The target was an arrestin-like N-terminal domain-containing protein from *Thermogutta* sp.

Target sequence: MEPTILVRLDSPRTTFQPGETLSGEFRLEGATREQLRAVELSVLWYTDGKGDQDLHVRHFERWAPETGDVIIPGRAFRFSTVLPKSPLSYDGLILRIRWCLRLRVFLKEGGEVHEEIPFRLGRTAPARVKLA

Starting nanobody, numbered sequentially along the chain: QVQLQQSGGGLVQAGGSLRLSCAASGRTSSINFVGWFRQAPGKEREFVGGILGGGGYTTYADSVRGRFTISRDDAKATVYLQMNSLKPEDTAVYYCATDGSGRVSIDAEENVIWGQGTQVTVSS

Modelled complex:
Amino acid sequence: MEPTILVRLDSPRTTFQPGETLSGEFRLEGATREQLRAVELSVLWYTDGKGDQDLHVRHFERWAPETGDVIIPGRAFRFSTVLPKSPLSYDGLILRIRWCLRLRVFLKEGGEVHEEIPFRLGRTAPARVKLA
Amino acid sequence: QVQLQQSGGGLVQAGGSLRLSCAASGRTSSINFVGWFRQAPGKEREFVGGILGGGGYTTYADSVRGRFTISRDDAKATVYLQMNSLKPEDTAVYYCATDGSGRVSIDAEENVIWGQGTQVTVSS
């Protein structure tokens, strides 16, 4: 059985301001400790559009039972990070900047399960509809 | 309206340097991202790199990373492409482009504003 990743942010918002704290908890359901090789949590931004995709991790946490870290399925694990001042989310025609919280669970038998929670950093002018 | 005026191209020997300029005029306060593109004869236009306003994020195509640098002078509303260690395969017409006032469309028409193009020729 593949584990299920349940994530809950402390704030119900999907838009955050620069310098604001992004925090919450996650839980793993439907797996045993023996099945898990590692869990990684990332707060990151990436580019979409022209050129190769760039990806920049701004907050990273890793738990691995083999190194003595405790991963208890069903238990809530808390995370908290202060969001940087830049880059802001940006939705342009040539380039887009997208932010997300990403959880990756690696299995000892191979493979992974992941969950991604998109959010916006700051206010960006949305692309406007062009009048014909 | 935003208009983009380019300058700075020319002929240079391999290994040399050039700096291209892209000066914006009109409603320049709406400019968010400026990208550089190039098109060699018989080829499709390709992305070279770009710079985002606010925070100054830059990105580059792999073929120019480490050799080209993009910067901006907000007081002059100008973006620069500094090209170092030039190679013959960098020969192309270079264009700057911006999302202008952002995408505003009810019919999905493209709203990218282009400069007029600047020839760069790199001799071996």

All structures and changes in binding described here were computed, not measured.

## Variant 1: Val104→Ser

Predicted affinity following Val104→Ser turned out essentially unchanged. In the binder's CDR3, Val104 had rested against target Arg128, Val129 and Lys130, with a backbone hydrogen bond to Lys130. Serine kept no lasting contact and the binder shifted, suggesting that these interactions were dispensable. The starting design remained the parent.

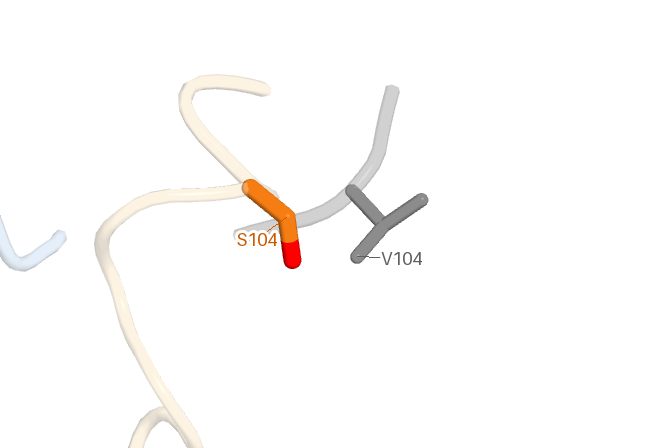
Val104→Ser, with the old binder superposed on the new pose, the old side chain gray and the new orange; target residues, elsewhere blue, are too distant to appear. Each close-up shows one of several predicted models, with close polar atoms joined by dashes; some don't hold up in repeat predictions, and the text doesn't count them.

## Variant 2: Ser101→Gly + Arg103→Met

Next to the parent, the Ser101→Gly + Arg103→Met variant was predicted to bind better, and it became the new parent. Ser101 had lacked a stable contact, whereas Gly101 grazed target Tyr90 and Asp91. Arg103 had brushed target Leu93, Arg128 and Val129; Met103 lay lightly along Ala125 through Arg128. As the pose shifted, binder Thr59 met target Gly51 and binder Val104 left target Val129. Greater CDR3 flexibility or less repulsion near target Arg128 may have helped, but neither mutation was tested alone.

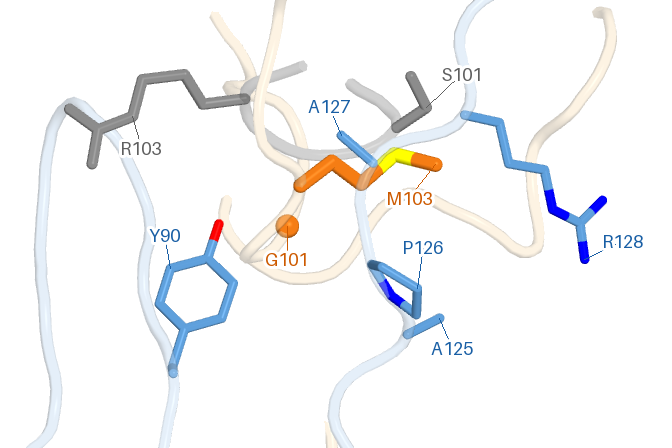
Ser101→Gly + Arg103→Met near target Tyr90 and Ala125 through Arg128, with the old binder superposed on the new pose.

## Variant 3: Gly101→Trp

The Gly101→Trp mutation severely compromised predicted affinity. Glycine had just reached target Tyr90 and Asp91, but with tryptophan the binder could not be placed reliably. Since both serine and glycine had been accommodated, the large indole ring probably lacked room beside this target loop.

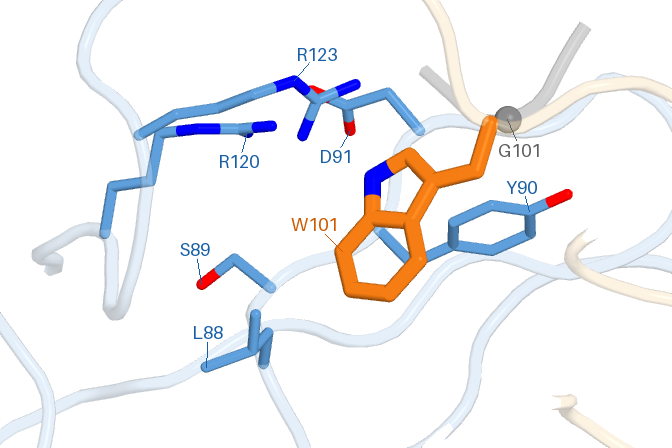
Gly101→Trp beside target Leu88 through Asp91, Arg120 and Arg123.

## Variant 4: Asn32→Asp

Asn32→Asp, compared with the parent, was predicted to preserve affinity, and was not carried forward. Both side chains lay against target Tyr90 from CDR1. Their shapes are nearly identical, and the contact seemed indifferent to the added charge.

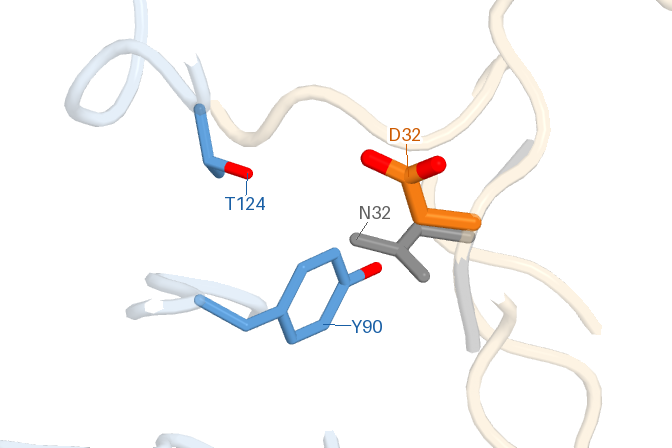
Asn32→Asp with target Tyr90 and Thr124.

## Variant 5: Asp99→Pro

Computed affinity following Asp99→Pro turned out far lower. In CDR3, Asp99 had hydrogen-bonded to target Tyr90 and to the backbone of Leu93 and Ile94, while fitting against Gly92 through Ile94. The variant gave no dependable complex. Proline lacks a polar side chain and restricts the backbone, so lost hydrogen bonds or a distorted loop could have been responsible.

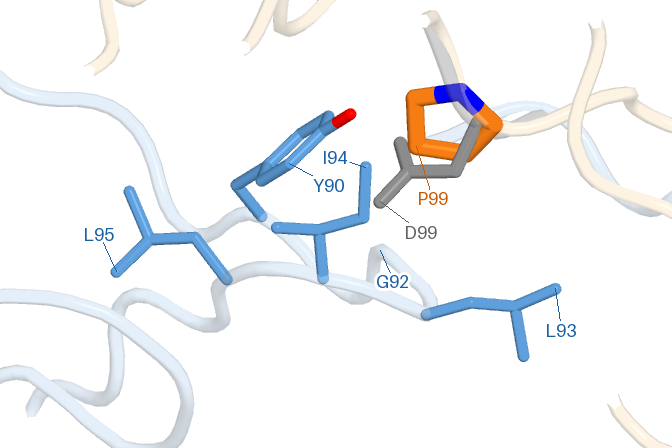
Asp99→Pro superposed on the parent's pose, with target Tyr90 and Gly92 through Leu95.

## Variant 6: Arg27→Gln

The Arg27→Gln variant was modelled to bind about as well as the parent, which was retained. Neither residue at this CDR1 position engaged the target consistently, which probably explains why removing the charge mattered little.

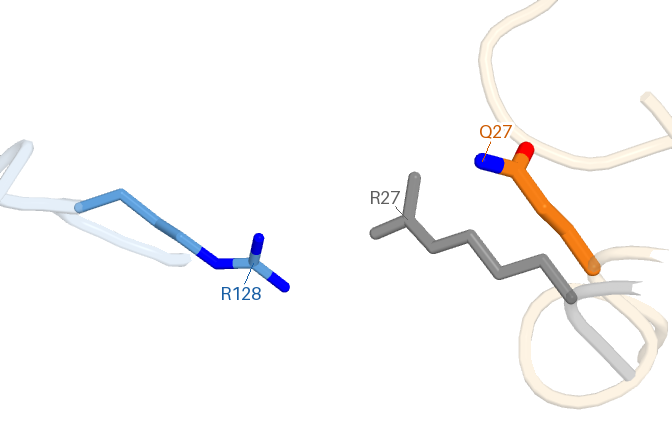
Arg27→Gln with target Arg128.

## Variant 7: Phe33→Tyr

The Phe33→Tyr mutation sharply weakened predicted binding. Phe33, in CDR1, had nestled against target Tyr90, Ile94 and Leu95, whereas the variant had no well-defined binding mode. Tyrosine adds only a hydroxyl, but this hydrophobic patch may have offered it neither space nor a hydrogen-bonding partner.

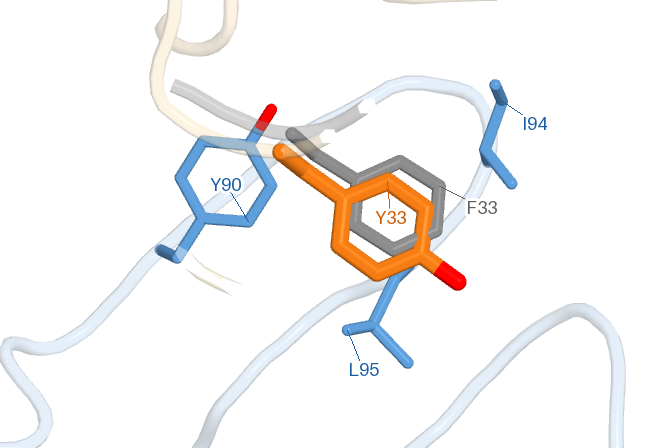
Phe33→Tyr with target Tyr90, Ile94 and Leu95.

## Variant 8: Phe33→Ile + Asp99→Val

Phe33→Ile + Asp99→Val was predicted to reduce affinity relative to the parent. The pair removed both the ring that met target Tyr90, Ile94 and Leu95 and the carboxylate at the hydrogen-bonding position beside it. No trustworthy complex emerged, and the loss could not be apportioned between the mutations.

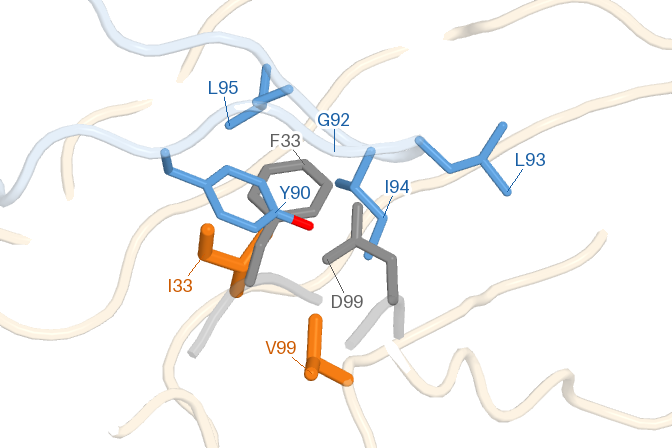
Phe33→Ile + Asp99→Val with target Tyr90 and Gly92 through Leu95.

## Variant 9: Asp99→Glu + Met103→Arg

Following Asp99→Glu + Met103→Arg, predicted affinity was about the same, and the parent was kept. Glu99 reproduced aspartate's hydrogen bonds to target Tyr90 and the backbone of Leu93 and Ile94, suggesting that the carboxylate mattered more than side-chain length. Arg103, like methionine, only skimmed target Pro126 and Arg128, and binder Val112 lost contact with target Leu93. Methionine thus seemed inessential, although the two mutations could have offset each other.

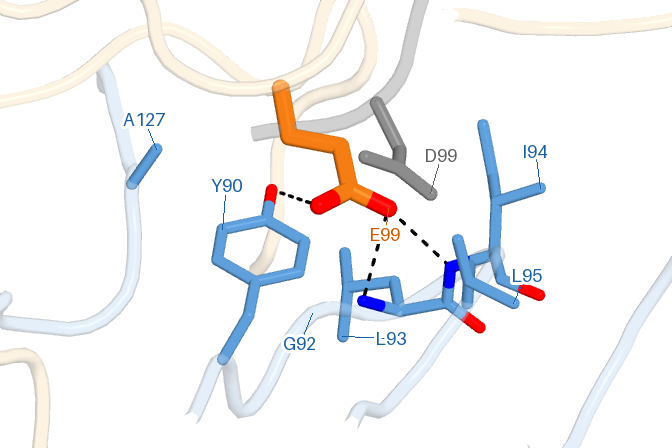
Asp99→Glu with target Tyr90, Gly92 through Leu95, and Ala127.

## Variant 10: Phe33→Ile

Next to the parent, the Phe33→Ile variant was predicted to bind far worse. Phenylalanine's fit against target Tyr90, Ile94 and Leu95 gave way to an uncertain placement of the binder. Hydrophobicity alone was apparently insufficient, perhaps because a shorter, branched side chain could not replace a flat ring. The contacts did not explain why the loss had been smaller when Asp99→Val accompanied this mutation.

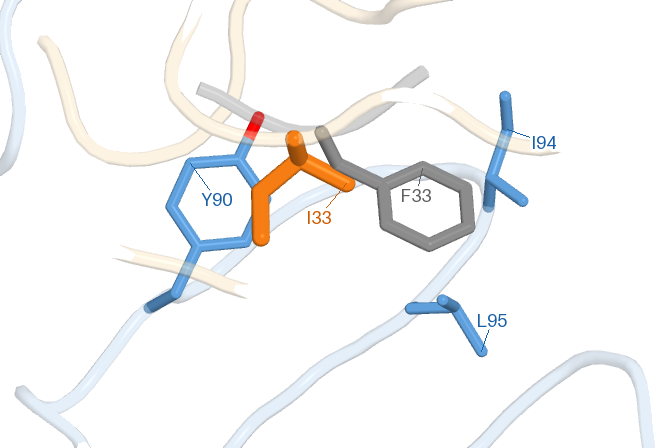
Phe33→Ile with target Tyr90, Ile94 and Leu95.

## Variant 11: Val104→Ile

The Val104→Ile mutation spared predicted affinity but was not adopted. In this parent, Val104 no longer held a persistent contact, and isoleucine only grazed target Arg123. Binder Asp99 gained packing against target Tyr90, while binder Thr59 left target Gly51. As with serine earlier, position 104 appeared to contribute little.

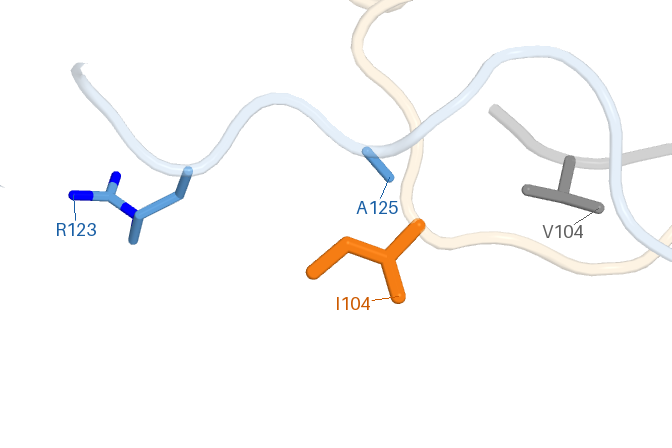
Val104→Ile near target Arg123 and Ala125, with the old binder superposed on the new pose.

## Variant 12: Asn32→Tyr

Asn32→Tyr was predicted to enhance affinity, and this variant became the parent. Asparagine had leaned only on target Tyr90. Tyrosine kept that contact, reached target Leu88 and Thr124, and hydrogen-bonded to the Leu88 backbone. Its longer reach and polar tip plausibly supplied what asparagine and aspartate could not.

Elsewhere, the backbone of binder Gly55 gained a hydrogen bond to target Ser86, and binder Asp99 settled against target Tyr90. Binder Leu52 and Tyr57 parted from target Tyr90 and Leu95, respectively.

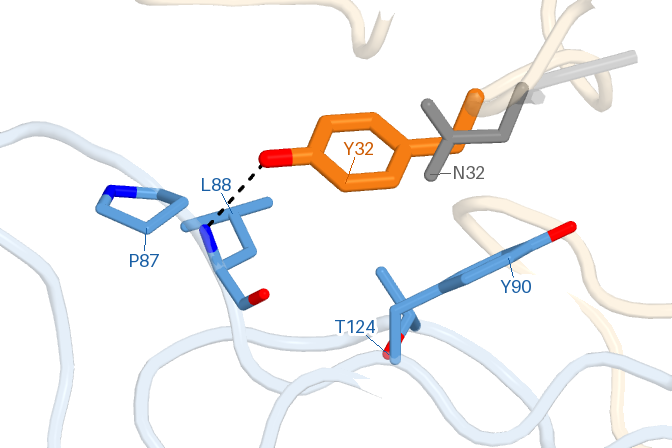
Asn32→Tyr with target Pro87, Leu88, Tyr90 and Thr124.

## Variant 13: Phe33→Tyr + Asp99→Pro

Modelled affinity following Phe33→Tyr + Asp99→Pro turned out far lower. The parent's packing and hydrogen bonds around target Tyr90 and Ile94 were replaced by no credible arrangement. Each mutation had been damaging alone, and the binder's new Tyr32 did not rescue the pair.

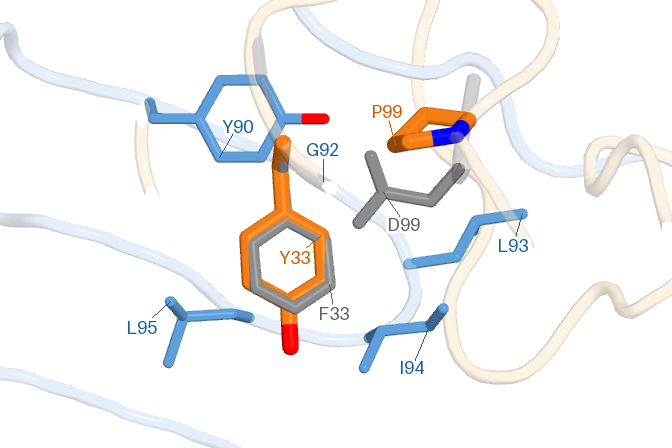
Phe33→Tyr + Asp99→Pro superposed on the parent's pose, with target Tyr90 and Gly92 through Leu95.

## Variant 14: Ser105→Arg

The Ser105→Arg variant and the parent were predicted to bind about equally well, so serine stayed. In CDR3 it had made glancing contact with target Ala125, and arginine, despite its length, found no steady partner.

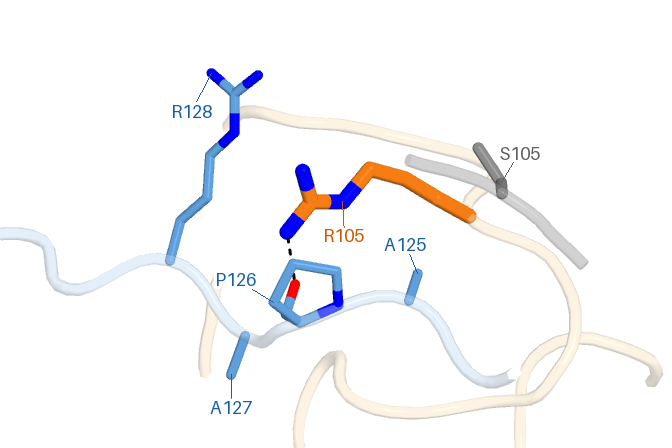
Ser105→Arg with target Ala125 through Arg128.

## Variant 15: Ala108→Trp

The Ala108→Trp mutation left computed affinity largely intact and was not retained. Alanine had brushed target Ala125 and Pro126, whereas tryptophan brushed target Leu93. Extra bulk at this CDR3 position apparently brought little without close packing.

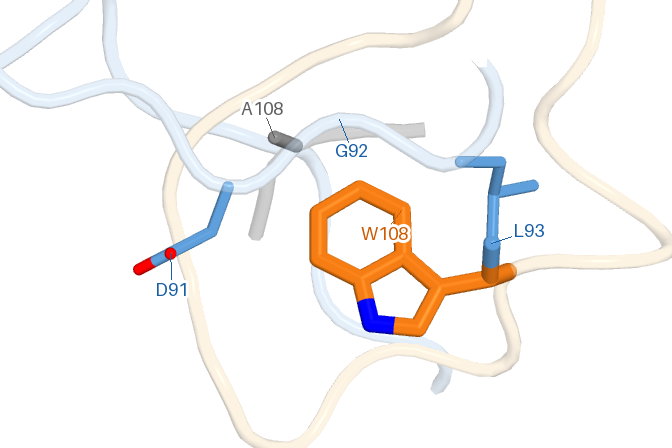
Ala108→Trp near target Asp91, Gly92 and Leu93, with the old binder superposed on the new pose.

## Variant 16: Ala97→Met

Ala97→Met, compared with the parent, was predicted to enhance affinity greatly, and was carried forward. At the base of CDR3, alanine had scarcely reached target Ile94. Methionine pressed against it, probably filling space with its flexible, nonpolar chain.

Binder Tyr57 also regained target Leu95, and the backbone of binder Tyr60 formed hydrogen bonds with target Asp52, which was no longer close to the like charge of binder Asp62. These changes may have contributed, even as binder Asp99 lost its contact with target Gly92 and its hydrogen bond to the Ile94 backbone.

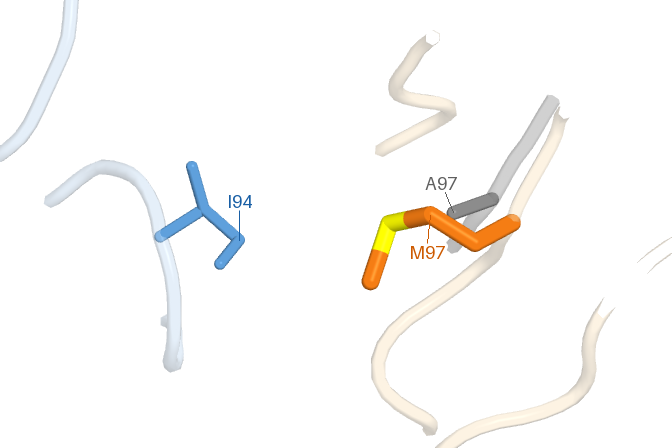
Ala97→Met with target Ile94.

## What the predictions favored

The best design combined Asn32→Tyr + Ala97→Met + Ser101→Gly + Arg103→Met and was predicted to bind far better than the starting nanobody.

Its sequence: QVQLQQSGGGLVQAGGSLRLSCAASGRTSSIYFVGWFRQAPGKEREFVGGILGGGGYTTYADSVRGRFTISRDDAKATVYLQMNSLKPEDTAVYYCMTDGGGMVSIDAEENVIWGQGTQVTVSS

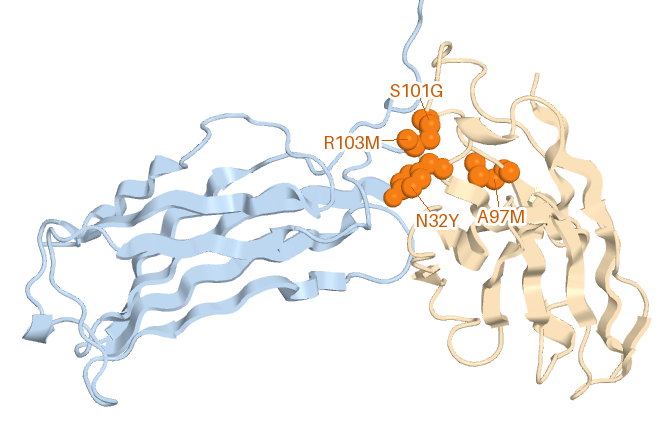
The whole final complex, with the target pale blue, the binder pale orange and side chains that differ from the start as orange spheres.

The predictions favored a close fit to the target segment from Leu88 to Leu95. On the binder, this meant phenylalanine at 33 against the hydrophobic patch, tyrosine at 32 reaching target Leu88, and methionine at 97 against target Ile94. Position 99 called for a hydrogen-bonding carboxylate, either aspartate or apparently glutamate, and position 101 for a small residue. Binder Tyr57 on the target's strands, and binder Tyr60 and Arg65 at target Asp52, extended the modelled interface but were never varied.

Mutations at binder positions 27, 104, 105 and 108 made little predicted difference. The changes to avoid were tyrosine or isoleucine at 33, proline at 99 and tryptophan at 101.